Student: This site has an exposed methionine on a helix, with several arginines nearby. It belongs to a transposase from Bradyrhizobium, and the binder is a helical minibinder of 92 residues.

The target sequence is: MLGKRKGTSTFVAVIDSPMRATIGSGNRILRTIRYTRHQLVLMRAQEKNRRSEADDRAMAERIGRLIEVLDSEIAEIEADIGALIKAEAEIADDAKLMRSLPGVGPVACMQLIAQMPELGRVGPKQLAALAGLAPFNVDSGAFRGKRKIAGGRKRVRDALYMAALNAIRRADPFKAFYARLRQAGKPAKLALIAVARKLLTVLNAMMRDRKPYLQTKPT

The starting binder is: DEEDEEDEESDKVIAKYVKLFRKQFDKALKNYRAARKKNGKKGDKELLEKFEDEIIEALLELYKHLVKNGVDEDEADEVQQFQFKEMQEELE

This is the structural model for those sequences.
């Protein structure tokens, strides 16, 4: 049961499910771990009773050492439960913020959470470079090669392309910006990259400030 | 319940328009590859851009059709993004 060190990976895999059901799957893992804790607590109670009934001091000492092992195992599983609850809440909060930006759907959101922890923590120029969205560098083979060295940044770039695709069908400003670039003769892929850069900049500010898009749009 | 029945109808609409989109993609890809073979590697950038323009517009139309036919916007977003990802993998 504890043979896999994939609690966080399992939790992320659950989050990759449809957003409307994502947190429910994490709750099943948490229920399983809580049940295991309950069993350990019952075992400890049984051993405490046997210790109190033992007439042999050597046996009582052996039972006491077993109780100490159970104490340690219970403490570790309680820490694991706490970590799972905290991680689930943090992911849900981040997802809610990211999903407030037009164009960021459930799939793109989960990819950004998993693959770009820098959001809200670095400047927008550094983010664009890390995501492979810097101007003119996207068309260069040399820069594309360096982005592949980073590995997980391809999935960020793909998520932002998909978010841009969704954003240009919604209300302005992204739709109008894309249309203007297309009317100027820019290929659709390059126009989408420009939209993706705008989305990334806004998303970074939203995550830094912990403010939803609609509530940060006074202008 | 009623939510399960709506999901079945949405799945049927999704399957219909994804199939139409896939036919558009396969045709555009075939035309791109044929034109690429005729022109060699010269002009490939322009041929690729034309192909990508057609596919991006088709993806926009896919989303539009799904929503107009009653598919939830979040689900239509997921379908569109999945198709875009699958097609990028096919081109690699």
């Amino acid at each position: 049961m504890l043979g896999k060190r994939k609690g966080t990976s399992t939790f992320v895999a659950v989050i990759d499910s449809p957003m409307r059901a994502t947190i429910g799957s994490g709750n099943r893992i948490l229920r399983t771990i809580r049940y295991t804790r309950h069993q350990l607590v019952l075992m400890r109670a049984q051993e405490k009773n046997r210790r109190s009934e033992a007439d042999d001091r050597a046996m009582a000492e052996r039972i006491g050492r077993l109780i100490e092992v159970l104490d340690s195992e219970i403490a570790e599983i309680e820490a694991d439960i706490g970590a799972l609850i905290k991680a689930e809440a943090e992911i849900a909060d981040d997802a809610k913020l990211m999903r407030s930006l037009p164009g960021v759907g459930p799939v793109a959101c989960m990819q950004l959470i998993a693959q770009m922890p820098e959001l809200g923590r670095v400047g927008p120029k550094q983010l664009a470079a890390l995501a492979g969205l810097a101007p003119f560098n996207v068309d260069s083979g040399a820069f594309r090669g360096k982005r592949k060295i980073a590995g997980g940044r391809k999935r960020v770039r793909d998520a932002l392309y998909m978010a841009a695709l969704n954003a240009i069908r919604r209300a302005d400003p992204f739709k109008a910006f894309y249309a203007r670039l297309r009317q100027a003769g820019k290929p659709a892929k390059l126009a989408l990259i420009a939209v993706a850069r705008k989305l990334l900049t806004v998303l970074n500010a939203m995550m830094r400030d912990r403010k939803p898009y609609l509530q940060t749009k006074p202008t | 319940d009623e939510e399960d029945e709506e999901d079945e109808e949405s799945d049927k609409v999704i399957a219909k328009y994804v199939k139409l989109f896939r036919k558009q993609f396969d045709k555009a890809l075939k035309n791109y590859r044929a034109a690429r073979k005729k022109n060699g590697k010269k002009g490939d950038k322009e041929l690729l851009e034309k192909f990508e323009d057609e596919i991006i517009e088709a993806l926009l139309e896919l989303y539009k059709h799904l929503v107009k036919n009653g598919v939830d916007e979040d689900e239509a977003d997921e379908v569109q993004q999945f198709q875009f990802k699958e097609m990028q993998e096919e081109l690699e």

How do they meet?

Tutor: The structures and binding changes here are all computed, not measured, and reflect how a model judges each variant's interface. That methionine is the target's Met162, and Gln81 and Phe84 of the binder's third helix rest against it. The binder's second helix places Ile56 and Leu60 on nonpolar groups, while acidic residues from both helices pair with the target's Arg169, Arg170, Arg182 and Lys189. Each mutant is compared with the parent sequence, meaning the best design up to that point.

Student: What does E78Q do? The binder's Glu78, in the third helix, has no lasting contact with the target.

Tutor: Affinity is expected to stay about the same. The binder shifts, and Gln78 only grazes the target's Val107. Removing a charge that has no partner seems to matter little, and the parent sequence stands.

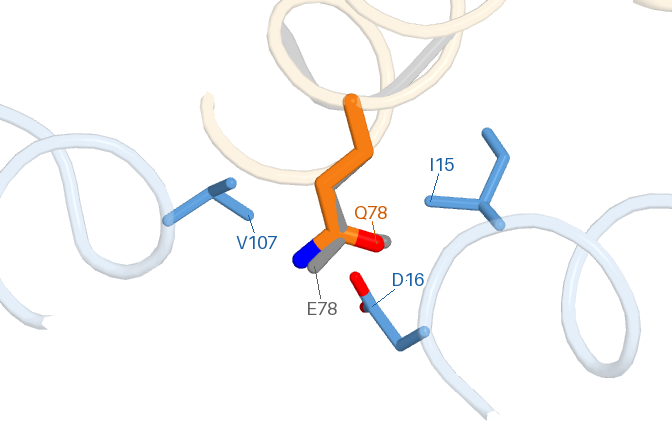
E78Q near the target's Ile15, Asp16 and Val107, with the old binder overlaid on the new pose, the old side chain gray, the new one orange and target residues blue. Dashes in these pictures mark polar contacts in a single prediction; the text counts only contacts that most of the models share.

Student: What about E6K+D53E+H65N? The binder's Glu6, in the first helix, and His65, in the second, make no steady contacts. Asp53, also in the second, forms a salt bridge with the target's Arg182 and a hydrogen bond to the backbone of Ala188.

Tutor: This mutant is expected to enhance affinity greatly, and it becomes the parent sequence. Glu53 keeps the salt bridge and now lies against Ala188, while Lys6 and Asn65 still have no partners. As the binder resettles, its Gln81 reaches the target's Val107, Phe84 meets Asp158, and Gln88 hydrogen-bonds to Lys154, though Leu60 leaves Ile168. The longer acid may let the third helix seat better, but with the mutations arriving together, none can take the credit.

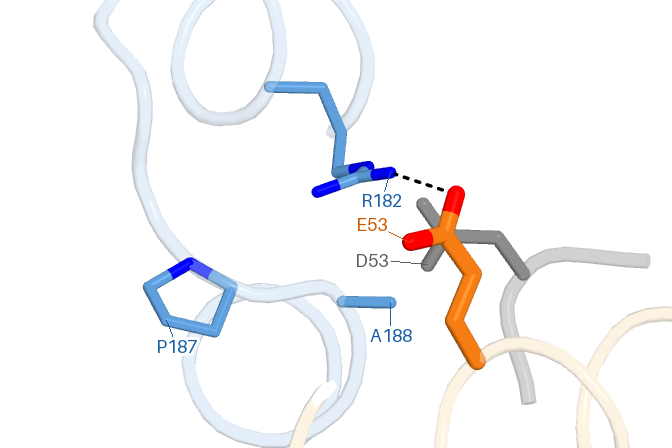
D53E with the target's Arg182, Pro187 and Ala188.

Student: The binder's Lys85 sits in the third helix without a steady target contact. How does K85L fare?

Tutor: A large drop in affinity is expected, and the model finds no convincing placement for the binder. Lost contacts can't explain that. Perhaps the lysine helps through longer-range electrostatics or suits an exposed face of the helix. Lys85 stays.

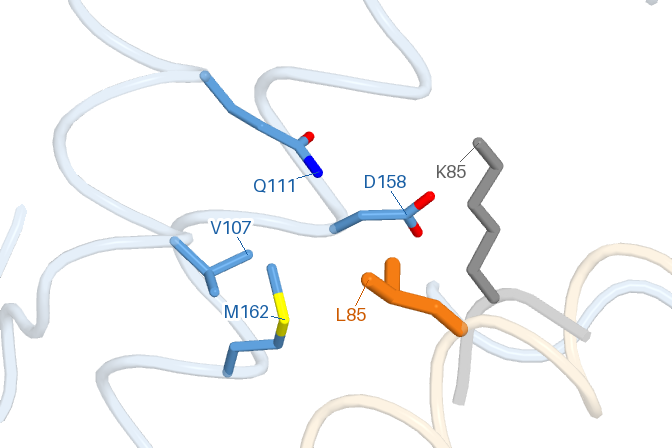
K85L with the target's Val107, Gln111, Asp158 and Met162.

Student: Take D74S+E78L+Q80F, all in the third helix. In the current parent sequence, Asp74 pairs with the target's Arg99 and leans on Pro106, Glu78 touches Val107, and Gln80 touches Met162.

Tutor: Together they are expected to reduce affinity sharply, leaving no reliable pose, so all are dropped. Serine cannot replace the salt bridge, and phenylalanine may crowd the surface around Met162. Either is plausible, and the leucine could contribute too.

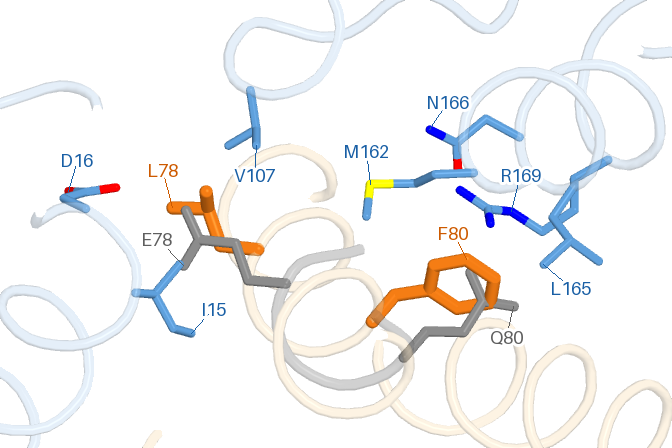
E78L and Q80F with the target's Ile15, Asp16, Val107, Met162, Leu165, Asn166 and Arg169.

Student: And Y63N? The binder's Tyr63, in the second helix, lies against the target's Arg169 and hydrogen-bonds to Arg170.

Tutor: That is expected to reduce affinity, so the tyrosine stays. In the shifted pose, Asn63 still touches Arg169 and hydrogen-bonds to it and to Asn166, while the binder's Asp77 gains a salt bridge with Arg170. These polar contacts apparently don't make up for the tyrosine's broad ring and its reach to Arg170.

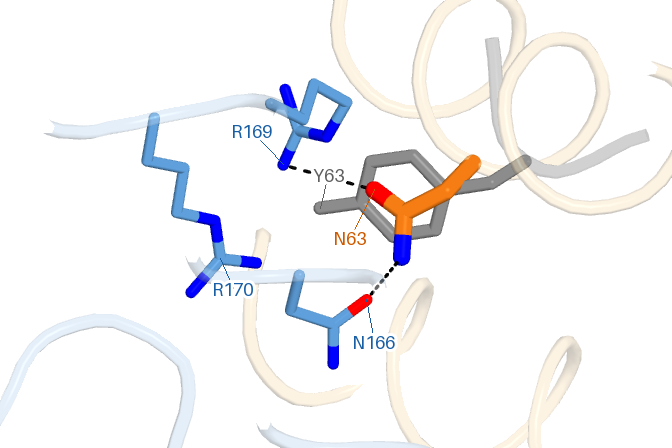
Y63N with the target's Asn166, Arg169 and Arg170.

Student: E57K reverses a charge in the second helix, where the binder's Glu57 has no regular partner. What happens?

Tutor: No real change in affinity is expected. The pose moves, but Lys57 doesn't engage the target either, which probably explains why either charge is tolerated. The parent sequence keeps Glu57.

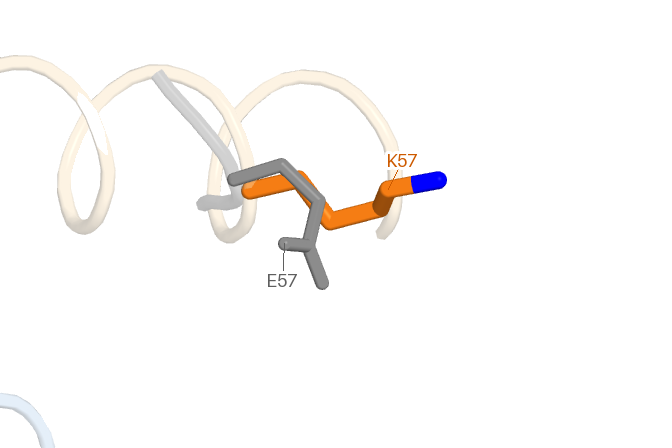
E57K, with no target residue near enough to be drawn.

Student: The binder's Glu49, in the same helix, rests on the target's loop residue Pro187. What about E49I?

Tutor: The expected affinity is much as before, and the mutation isn't kept. With some movement of the binder, Ile49 rests on the same proline. The carbon stem of glutamate may already supply what this contact needs.

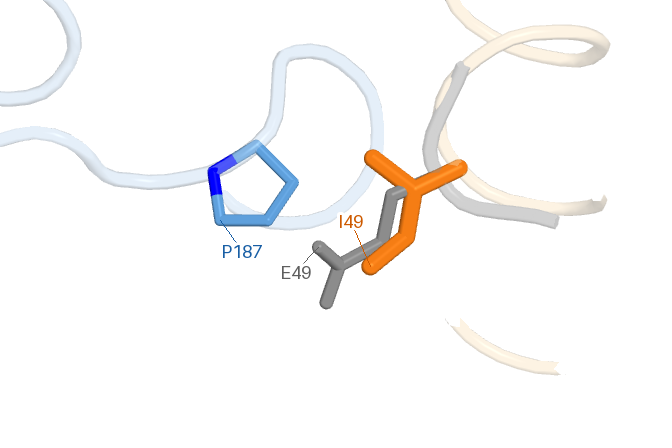
E49I with the target's Pro187.

Student: E49L+E53Y+Y63P also changes the second helix. Glu49 touches the target's Pro187, Glu53 pairs with Arg182 and touches Ala188, and Tyr63 contacts Arg169 and Arg170.

Tutor: The combination is expected to reduce affinity severely, with no dependable binding arrangement, and is set aside. Tyr53 cannot form the salt bridge, and Pro63 both removes the ring and tends to disrupt a helix. Those look likelier causes than Leu49, since isoleucine is tolerated there, but this mutant doesn't separate them.

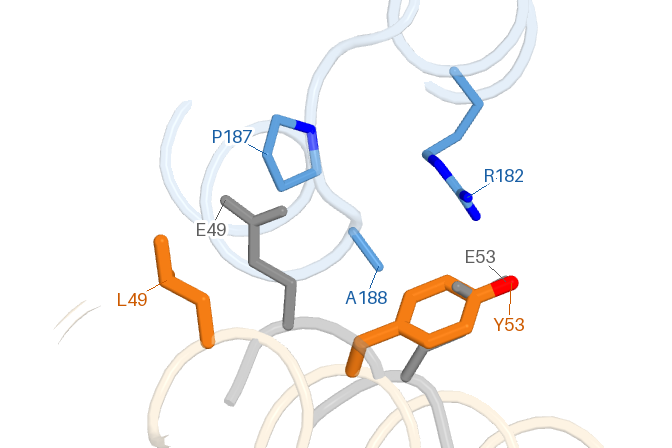
E53Y and E49L with the target's Arg182, Pro187 and Ala188.

Student: How about L48Y+D77A+L91P? The binder's Leu48, in the second helix, packs against the target's Phe143. In the third, Asp77 touches Pro106 and hydrogen-bonds to Asn166, and Leu91 just brushes Phe143.

Tutor: Expected affinity falls steeply, and the model cannot place this mutant with confidence. Alanine gives up the hydrogen bond, tyrosine adds bulk, and proline could fray the helix end. The blame can't be assigned, and the parent sequence is unchanged.

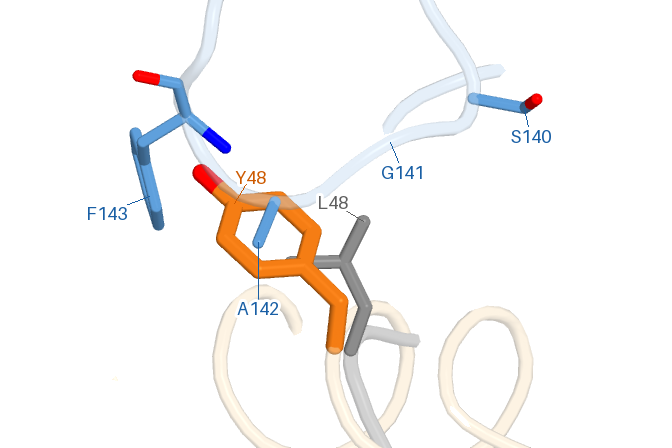
L48Y with the target's Ser140, Gly141, Ala142 and Phe143, the mutant overlaid on the earlier design's pose.

Student: What does Q80M do alone? The binder's Gln80 lies against the target's Met162.

Tutor: It is expected to reduce affinity by a large margin, so Gln80 stays. Met80 still touches Met162, but the binder shifts and its Leu59 loses the target's Leu165. That hardly accounts for so big an effect. Since the mutant containing Phe80 also fares poorly, this position may need a polar side chain despite its greasy neighbor.

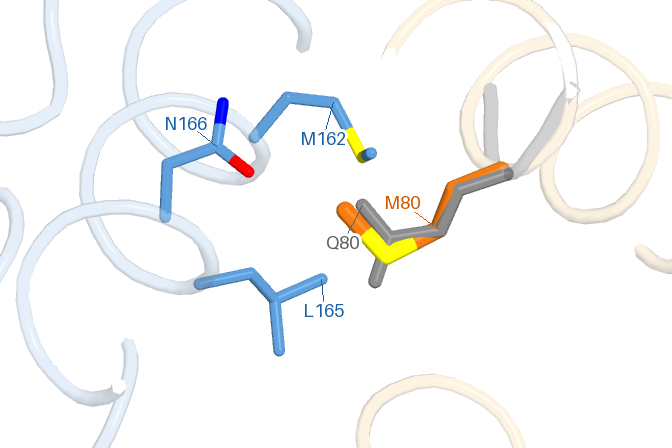
Q80M with the target's Met162, Leu165 and Asn166, the old binder overlaid on the new pose.

Student: And L91T, near the binder's end, where Leu91 only skims the target's Phe143?

Tutor: This one is expected to leave affinity essentially unchanged. The pose adjusts and Thr91 makes no steady contact, suggesting that the leucine's light touch contributes little. Leu91 remains in the parent sequence.

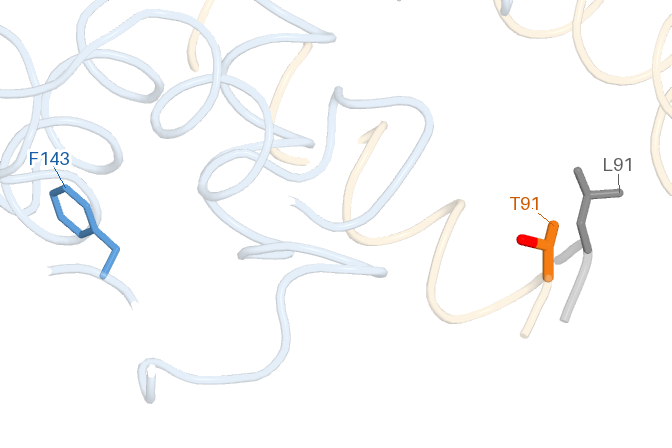
L91T with the target's Phe143.

Student: The binder's Phe84, in the third helix, sits against the target's Asp158, Tyr161 and Met162. What is the outcome of F84R?

Tutor: It is expected to reduce affinity drastically, and no trustworthy pose emerges. Arginine could in principle pair with Asp158, but Tyr161 and Met162 offer a largely nonpolar surface that likely needs the flat, uncharged ring. Phe84 is retained.

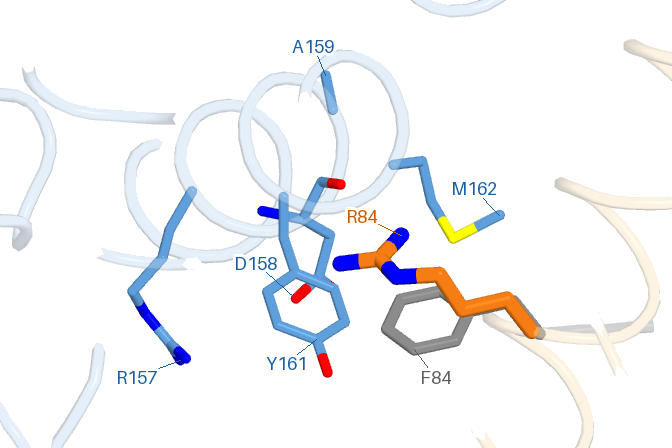
F84R with the target's Arg157, Asp158, Ala159, Tyr161 and Met162, the mutant overlaid on the earlier design's pose.

Student: What about K64D? The binder's Lys64, in the second helix, has no stable contact with the target.

Tutor: The mutation is expected to enhance affinity, and it joins the parent sequence. Asp64 forms a salt bridge with the target's Arg169. As the pose shifts, the binder's Tyr63 stops packing against that arginine, and Gln80 gains a hydrogen bond to Asn166. Replacing a positive charge with a negative one beside an arginine is the likely source of the gain.

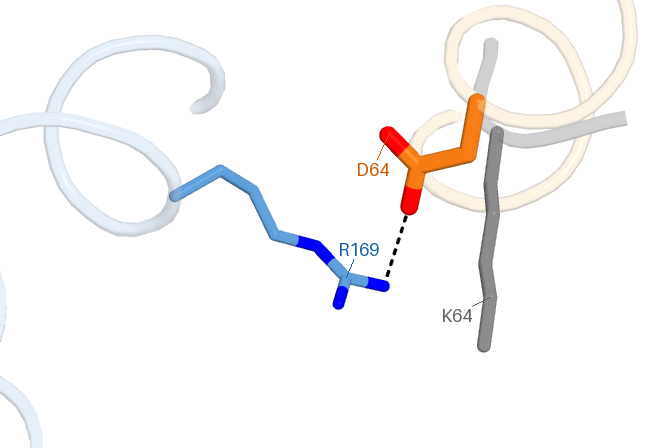
K64D with the target's Arg169.

Student: E53K reverses a charge too. The binder's Glu53 pairs with the target's Arg182 and rests on Ala188.

Tutor: Here affinity is expected to decrease, and Glu53 is kept. Lys53 still touches Ala188 in a shifted pose, but it puts a positive charge near Arg182. Repulsion presumably replaces attraction, which fits the better showing of both aspartate and glutamate here.

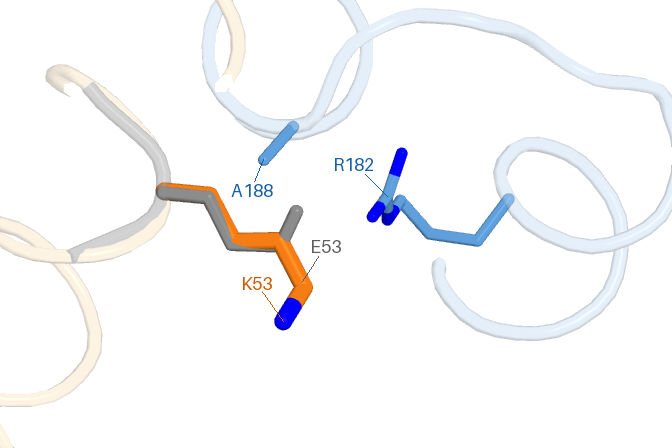
E53K with the target's Arg182 and Ala188, the old binder overlaid on the new pose.

Student: The binder's Gln81, in the third helix, touches the target's Val107 and Met162. How does Q81F do?

Tutor: It is expected to enhance affinity and is carried forward. Phe81 keeps those contacts and extends to the target's Ala108, Asp158 and Ala159, so the ring probably fills a mostly nonpolar hollow better than glutamine does. The binder also shifts, bringing its Lys85 into a salt bridge with Asp158, though close to the like-charged Lys154.

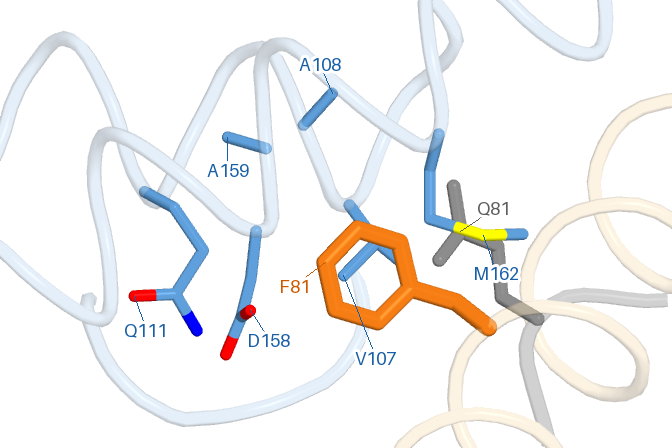
Q81F with the target's Val107, Ala108, Gln111, Asp158, Ala159 and Met162.

Student: Which design is best overall?

Tutor: The one carrying E6K+D53E+H65N+K64D+Q81F. Its interface is modelled confidently, and its expected affinity is far above that of the starting binder.

Its sequence is: DEEDEKDEESDKVIAKYVKLFRKQFDKALKNYRAARKKNGKKGDKELLEKFEEEIIEALLELYDNLVKNGVDEDEADEVQFFQFKEMQEELE

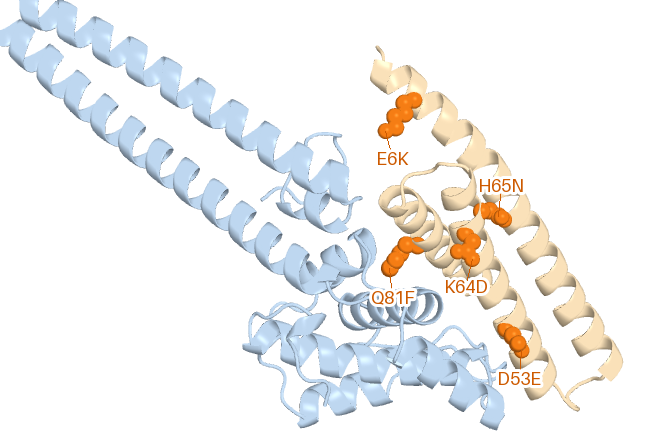
The whole final complex, with the target pale blue, the binder pale orange and the side chains that differ from the start as orange spheres.

Student: So what does this target want from a binder?

Tutor: The predictions favor aromatic rings at binder positions 81 and 84, around the target's Met162, with Ile56, Leu59 and Leu60 covering the stretch from Leu192 to Leu165. Around that core they favor acids facing basic target residues: Glu53 for Arg182 and Asp64 for Arg169. The model also pairs Glu52 with Lys189 and Asp74 with Arg99, though neither is tested alone.

They also favor keeping the binder's Tyr63, polar Gln80 and Lys85, while positions 49, 57, 78 and 91 tolerate the single mutations tried. They argue against a positive charge at 53 or 84, nonpolar replacements at 80 or 85, and, less certainly, proline in the binding helices.